# Mutating a minibinder against UDP-2,3-diacylglucosamine hydrolase

The target is UDP-2,3-diacylglucosamine hydrolase from Pseudomonadota.

Target sequence: MKVRAIFVSDVHLGTRGCQAERLLDFLREHEAEYLYLLGDIIDFWAMKRGVHWTPAQNTLVQKILRRARRGERVMLVPGNHDEALRDYDGVSFGDILVRREHIHVTAEGRRFLLLHGDQFDQVTRYHRWLAVVGDVG

Starting binder: MLSPEEAEALARELAERIGVDLIIFAEDEETGEYYAYIWHRGKLYVFRYPSGYFRRDEDGRLSPLPPSEELPR

Computed backbone of the complex, before any changes:
């Protein structure tokens, strides 16, 4: 199935709770023009207490890198748990672009501001990667 | 009537309240409709604004959920 954009956050690579196999299955079944990794993708905080890294997590990282190299526009917007990546705003690793925030334009021409919600309010937690601003132009 | 943004926010709010395993959002290539893929207790539910909820069977096919099987608020 081909979609225009995929938005995922709170993957928490490096943890026992990471749903790497489910995300892998999804990525295998869905092609996209845009793949947005919207924060807390790599859990550097949890890994300080012990690393849990599985073969499925390796395969997931490889899959994302391959999608980027094949021309998918892959972007990472860091959250709290991968905060160190915020220092690399505008830098590409492989073909994955790192941004502190980004404006996504939908098929209908609407503009969505993409950022991780931890920058606003940690208490809510329910929509940590998307703040919709509507048409900004 | 819910906008795509409001439908997406609702799906994420439901996920936070019911403790889902994973949520992925996707934008349809042609229509701009949103799909929310919600794994809850090992089952996959698919929300498509404005069409409602779907359940994915073991063959990977989507079938509409009747209203009594929709995710609780």
């Amino acid at each position: 199935m081909k979609v225009r954009a995929i938005f995922v956050s709170d993957v928490h690579l490096g943890t026992r709770g990471c749903q790497a196999e489910r995300l892998l299955d999804f990525l295998r079944e869905h092609e996209a023009e845009y793949l947005y990794l919207l924060g807390d993708i790599i859990d550097f905080w949890a890994m300080k207490r012990g690393v849990h890294w599985t073969p499925a997590q390796n395969t997931l990282v490889q899959k994302i890198l391959r999608r980027a190299r094949r021309g998918e526009r892959v972007m990472l917007v860091p959250g709290n748990h991968d905060e160190a990546l915020r220092d690399y705003d505008g830098v590409s690793f492989g073909d994955i672009l790192v941004r502190r925030e980004h404006i996504h334009v939908t098929a209908e021409g609407r503009r969505f501001l993409l950022l991780h919600g931890d920058q606003f309010d940690q208490v809510t937690r329910y929509h940590r990667w998307l703040a919709v601003v509507g048409d900004v132009g | 009537m819910l906008s795509p943004e409001e439908a997406e926010a609702l799906a994420r709010e439901l996920a936070e309240r019911i403790g889902v395993d994973l949520i992925i959002f996707a934008e349809d290539e042609e229509t701009g409709e949103y799909y929310a893929y919600i794994w809850h207790r090992g089952k996959l539910y698919v929300f498509r604004y404005p069409s409602g909820y779907f359940r994915r069977d073991e063959d990977g096919r989507l079938s509409p959920l009747p209203p009594s099987e929709e995710l609780p608020r």

Every structure here, and every gain, loss or tie in affinity, is computed rather than measured.

## D21M + T31R

The starting binder is the first template. Its Asp21, on strand 1, lies against target Gln19 and forms a salt bridge with Arg22, while its loop residue Thr31 grazes target Glu108.

Predicted affinity is lower, so neither mutation stays. The variant cannot be placed reliably on the target. Losing the charge opposite Arg22 may hurt, but the two mutations cannot be separated.

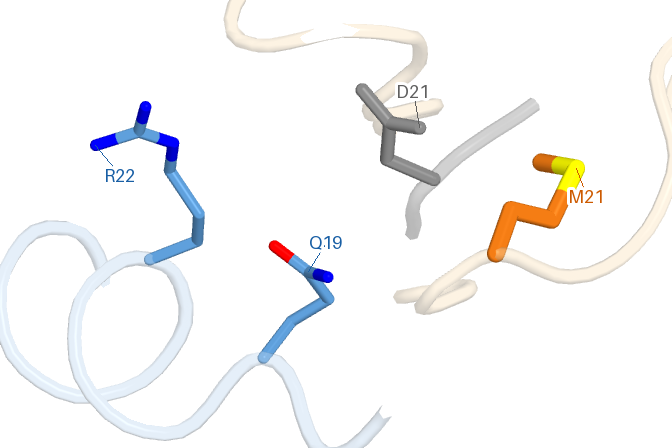
D21M beside target Gln19 and Arg22, with the old side chain gray, the new one orange and target residues blue. The close-ups each come from a single predicted structure, whose polar contacts are dashed; the text goes by what most predictions agree on, which may be fewer bonds.

## E8D + E16D + E27N

On the binder's helix, Glu8 brushes target His127 and Trp129, and Glu16 brushes target Tyr126. Binder Glu27, on strand 1, pairs its backbone with target Arg4 and Ala5. It also salt-bridges Arg4, contacts Thr106, and hydrogen-bonds to His104 and the Ala107 backbone.

This variant has lower predicted affinity and is dropped. Its placement is uncertain. A shorter, neutral Asn27 probably cannot sustain that network, though the helix mutations may contribute.

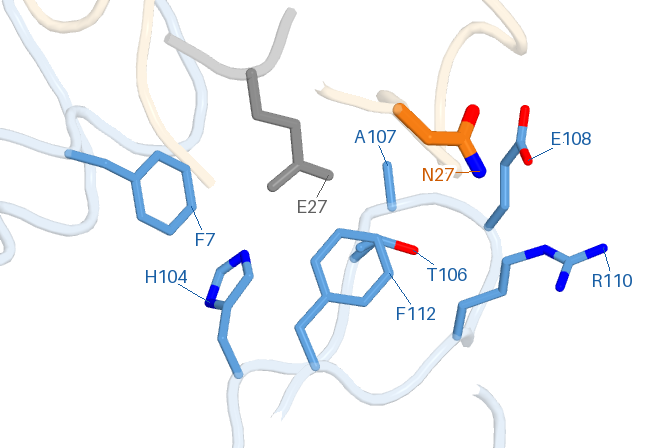
E27N laid onto the earlier design's pose, near target His104, Thr106 and Ala107.

## D21E

This mutation lengthens the binder acid facing target Gln19 and Arg22.

Predicted affinity is about the same, and the template keeps Asp21. The binder shifts, with Glu21 retaining the Gln19 contact and Arg22 salt bridge but no longer packing against Arg22. Either acid seems acceptable.

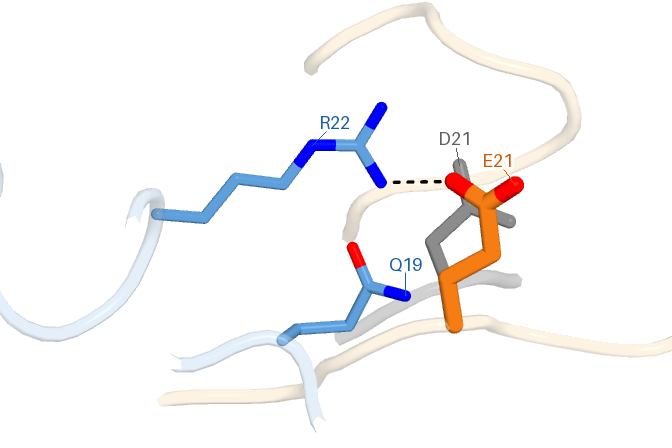
D21E with target Gln19 and Arg22.

## A15R + D21E

The same acid swap opposite target Arg22 now accompanies a mutation at binder Ala15, a helix residue with no lasting target contact.

Predicted affinity is higher, making this the template. Arg15 forms a salt bridge with target Asp10, Glu21 behaves as before, and binder Glu27 loses its packing against target Ala5. Since D21E alone is neutral, the new charge pair is the likely source of the gain.

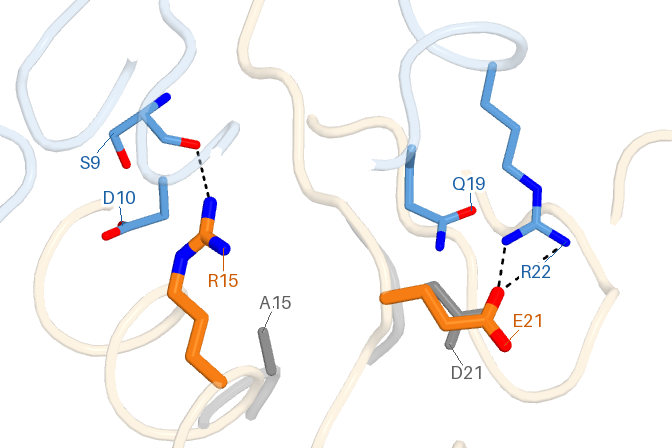
A15R and D21E with target Ser9, Asp10, Gln19 and Arg22.

## E27L + E29Y

Binder Glu27 holds its polar network with target Arg4, His104 and Ala107. In the following loop, binder Glu29 rests against target Lys2 and Val3.

The pair is discarded, with much lower predicted affinity. No dependable bound arrangement emerges. Leucine can supply neither a salt bridge nor side-chain hydrogen bonds, which makes it a suspect, although it is not tested alone.

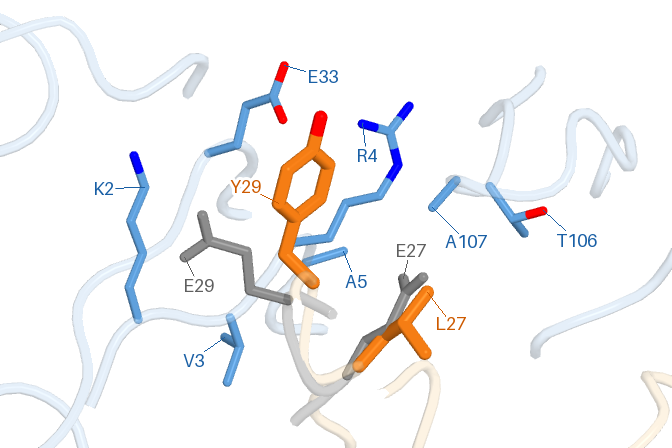
E27L and E29Y near target Lys2, Val3, Arg4 and Thr106.

## E27G

Here the only change removes the binder side chain that links target Arg4, His104 and Ala107.

Predicted affinity is much lower, so Glu27 stays. Again the binder has no clear position on the target. Glycine gives up the side-chain network and is a poor strand former, so it may also loosen the backbone pairing.

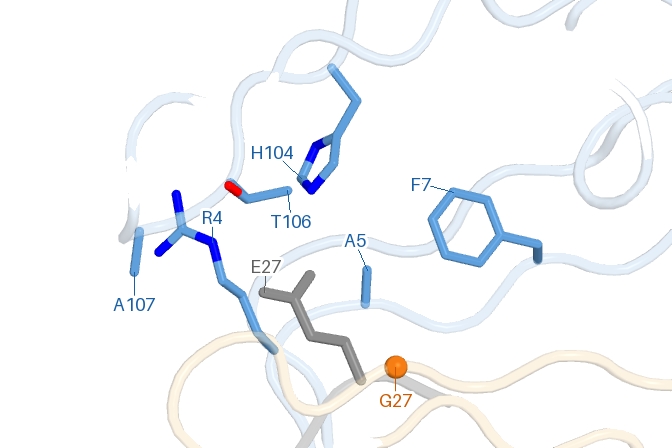
E27G near target Arg4, Ala5, His104 and Ala107.

## M1K

The binder's N-terminal Met1, which leans on target Glu108, becomes lysine.

The result is lower predicted affinity, and the template is unchanged. Despite its complementary charge, Lys1 finds no stable partner, and the binder moves. The contacts alone do not establish the cause.

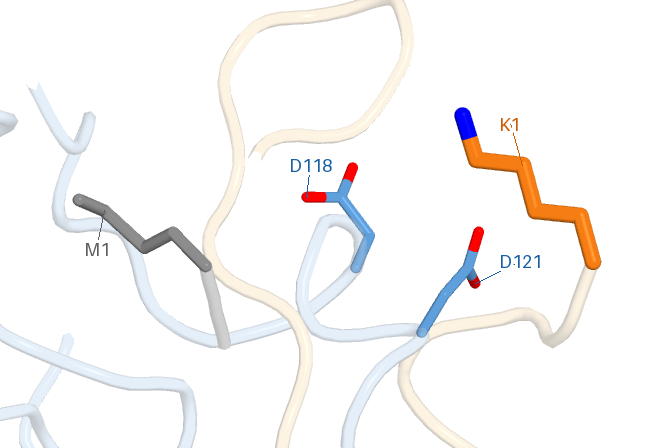
M1K, with the old binder laid onto the new pose, near target Asp118 and Asp121.

## Y34F

Binder Tyr34, on strand 2, sits against target Phe7, Thr106 and Phe112.

Removing its hydroxyl gives higher predicted affinity, and Phe34 joins the template. The ring keeps the same neighbors, while binder Arg12 gains contact with target Tyr126. This largely nonpolar patch probably prefers a ring with no hydroxyl to desolvate.

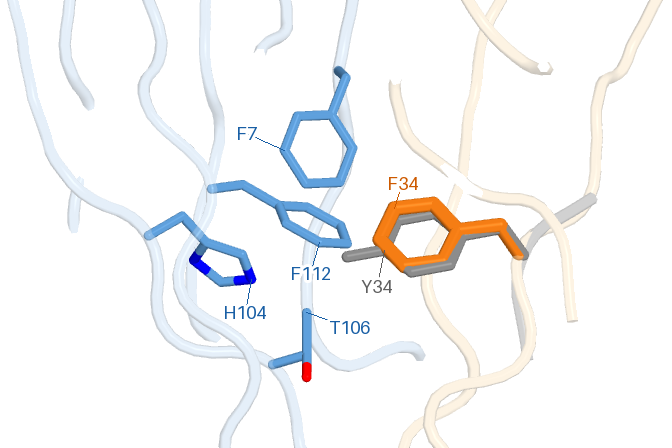
Y34F among target Phe7, His104, Thr106 and Phe112.

## D28N + E33K + F47Y

Binder Asp28, on strand 1, only skims target Arg4. Binder Glu33 on strand 2 and Phe47 on strand 3 have no consistent target partners.

Predicted affinity comes out higher, and all three carry forward. Lys33 salt-bridges target Glu108, though it also approaches the like-charged Arg110. Asn28 remains peripheral, and Tyr47 makes no regular contact. Elsewhere, binder Glu5 gains a salt bridge to target Arg110, and several packing contacts change, with binder Met1 leaving Glu108. Better charge pairing plausibly helps, but no single mutation can be credited.

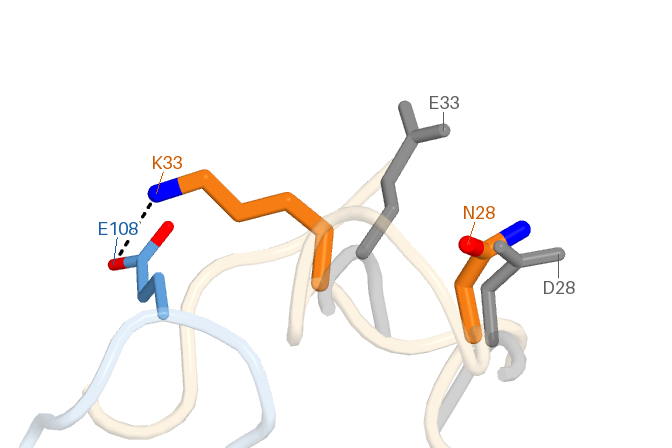
D28N and E33K with target Glu108.

## E21I + N28F + G32A

Binder Glu21 contacts target Gln19 and Arg22. Binder Asn28 lightly touches target Arg4 and Ala107, and binder Gly32, on strand 2, grazes target Thr106 through Glu108.

With much lower predicted affinity, this set is rejected. Phe28 reaches target Met1 and Ala32 meets target Thr106 and Glu108, but Ile21 disengages, and neighboring binder Leu22 loses target Arg22 and Leu23. Packing gained at one end of strand 1 apparently fails to offset losses at the other.

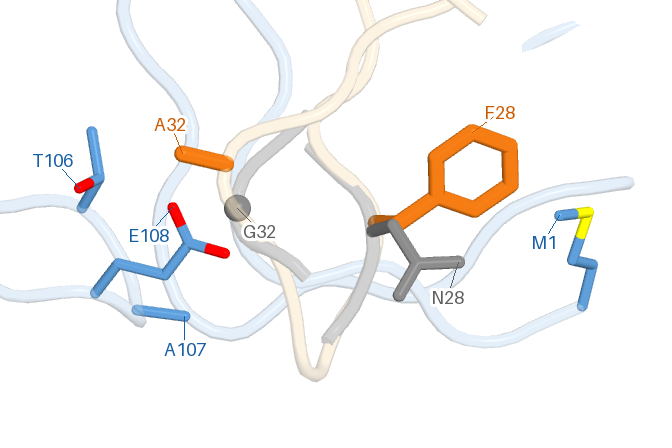
G32A and N28F with target Met1, Thr106, Ala107 and Glu108.

## M1G + Y49H

In the current template, neither of the binder loop residues Met1 and Tyr49 holds a target contact.

Predicted affinity is higher, and both mutations are kept. Neither new residue engages the target, although binder Glu8 now lies against target Arg128. The effect may be indirect, and the contacts leave it largely unexplained.

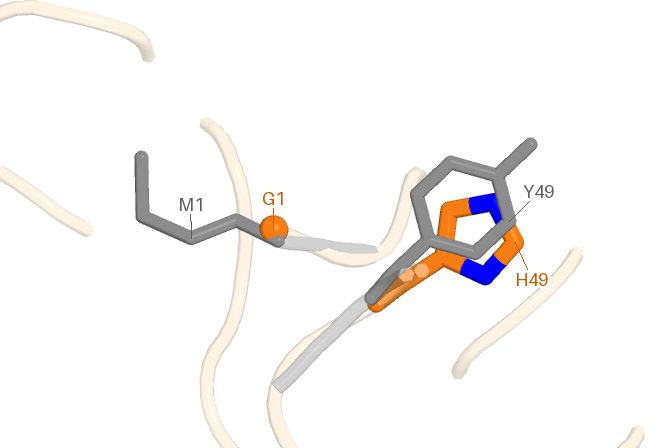
M1G and Y49H, with no target residue close enough to draw.

## E8A

By now, Glu8 on the binder's helix hydrogen-bonds to target Tyr126 and nestles against Tyr126, Arg128 and Leu130.

Trimming it leaves predicted affinity lower, so Glu8 remains. Ala8 only just reaches Leu130, and binder Glu29 loses target Arg4. Glutamate's length and polar tip both seem useful against this target loop.

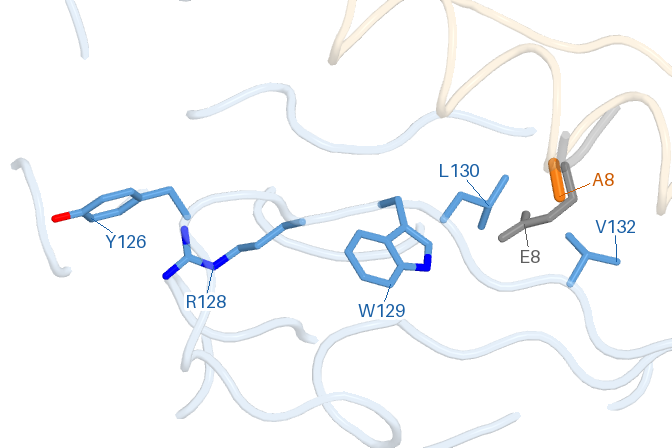
E8A near target Tyr126, Arg128 and Leu130.

## R15A + E21D

These mutations restore the starting residues where binder Arg15 salt-bridges target Asp10 and binder Glu21 salt-bridges target Arg22.

The reversion has lower predicted affinity and is not adopted. Ala15 touches target Tyr126 and Asp21 touches target Gln19, but both salt bridges disappear, as does binder Glu8's hydrogen bond to Tyr126. This supports the earlier inference that Arg15 contributes.

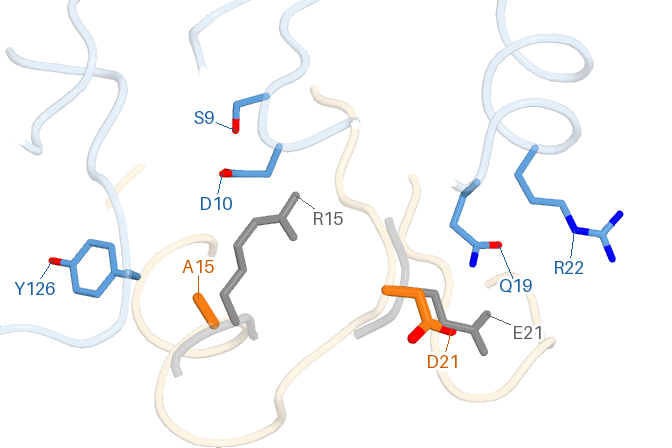
R15A and E21D near target Asp10, Gln19, Arg22 and Tyr126.

## P4A

Binder Pro4, at the start of the helix, rests on target Phe112.

Predicted affinity is lower with alanine, and proline is retained. Ala4 still meets Phe112, but binder Glu5 loses that residue, and binder Glu8 loses its hydrogen bond to target Tyr126 and its packing against Arg128. Proline's rigidity may position the helix for those contacts.

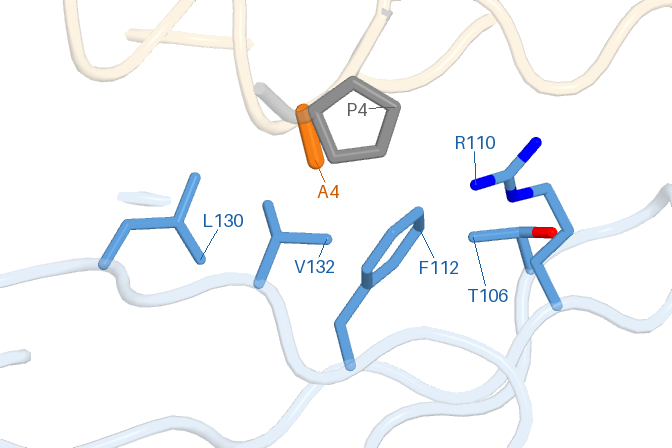
P4A near target Phe112, Leu130 and Val132.

## Y35I

Binder Tyr35 lies on strand 2 without a persistent target contact.

Isoleucine gives higher predicted affinity and enters the template. It makes no lasting contact either, and binder Glu8 loses target Leu130, so the interface offers no explanation. One possibility is that a beta-branched residue stabilizes the strand.

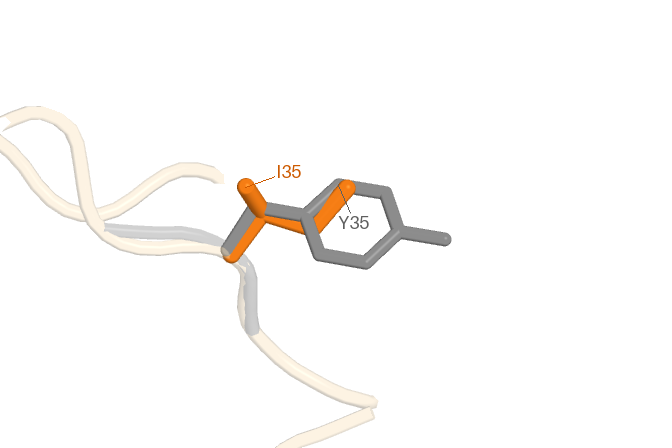
Y35I, with no target residue near enough to show.

## E29Y + Y37F

Binder Glu29 lies along target Lys2, Val3 and Arg4, while binder Tyr37, on strand 2, contacts target Phe26.

Predicted affinity is essentially unchanged, and the template stands. Tyr29 keeps the same partners, and Phe37 adds target His30. The binder's helix gains contacts with target Trp129 and Thr124, but its Glu16 nears the like-charged target Asp121. The positions may be tolerant, or opposing effects may cancel.

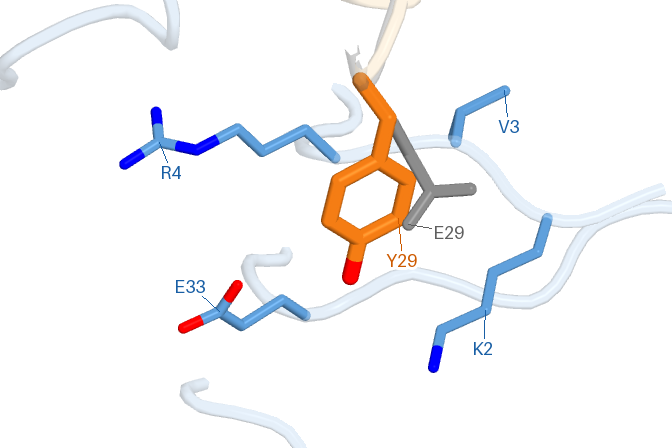
E29Y near target Lys2, Val3 and Arg4.

## The final design

The best design is the template reached with Y35I, carrying M1G + A15R + D21E + D28N + E33K + Y34F + Y35I + F47Y + Y49H. Its predicted affinity is much higher than the starting binder's, and its interface is modelled with confidence.

Final sequence: GLSPEEAEALARELRERIGVELIIFAENEETGKFIAYIWHRGKLYVYRHPSGYFRRDEDGRLSPLPPSEELPR

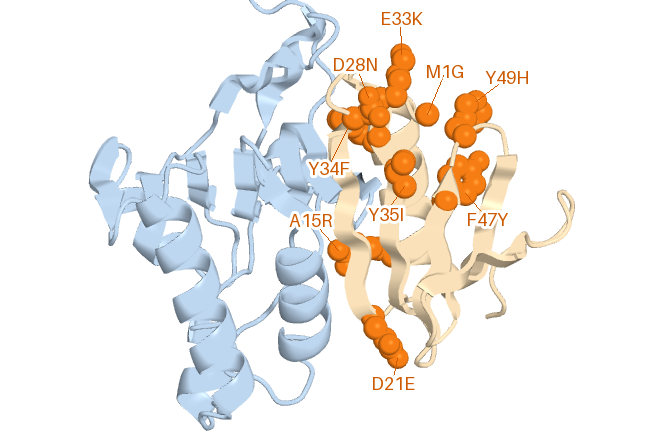
The final complex, with the target pale blue, the binder pale orange and side chains that differ from the start as orange spheres.

## What this target wants

The predictions favor a binder strand that pairs with the target's backbone, Phe25 with target Phe7 and Glu27 with target Arg4 and Ala5. Glutamate at 27 is the clearest requirement, as every variant replacing it fares worse. Nonpolar packing surrounds this pairing: binder Leu22, Ile24, Tyr37 and Trp39 cover the target helix around Leu23 and Phe26, and position 34 prefers phenylalanine to tyrosine beside target Phe7.

On the binder's helix, they favor Pro4 against target Phe112, Glu8 reaching target Tyr126 and Arg128, and Arg15 opposite target Asp10. Binder Glu5 and Lys33 complement target Arg110 and Glu108, though neither is tested alone. An acid appears to suit binder position 21, even though the final model lacks its salt bridge to target Arg22.

They argue against trimming binder positions 4, 8 or 15 to alanine and against lysine at position 1. Hydrophobic residues at 21 also look unfavorable, although that evidence comes only from combined mutations.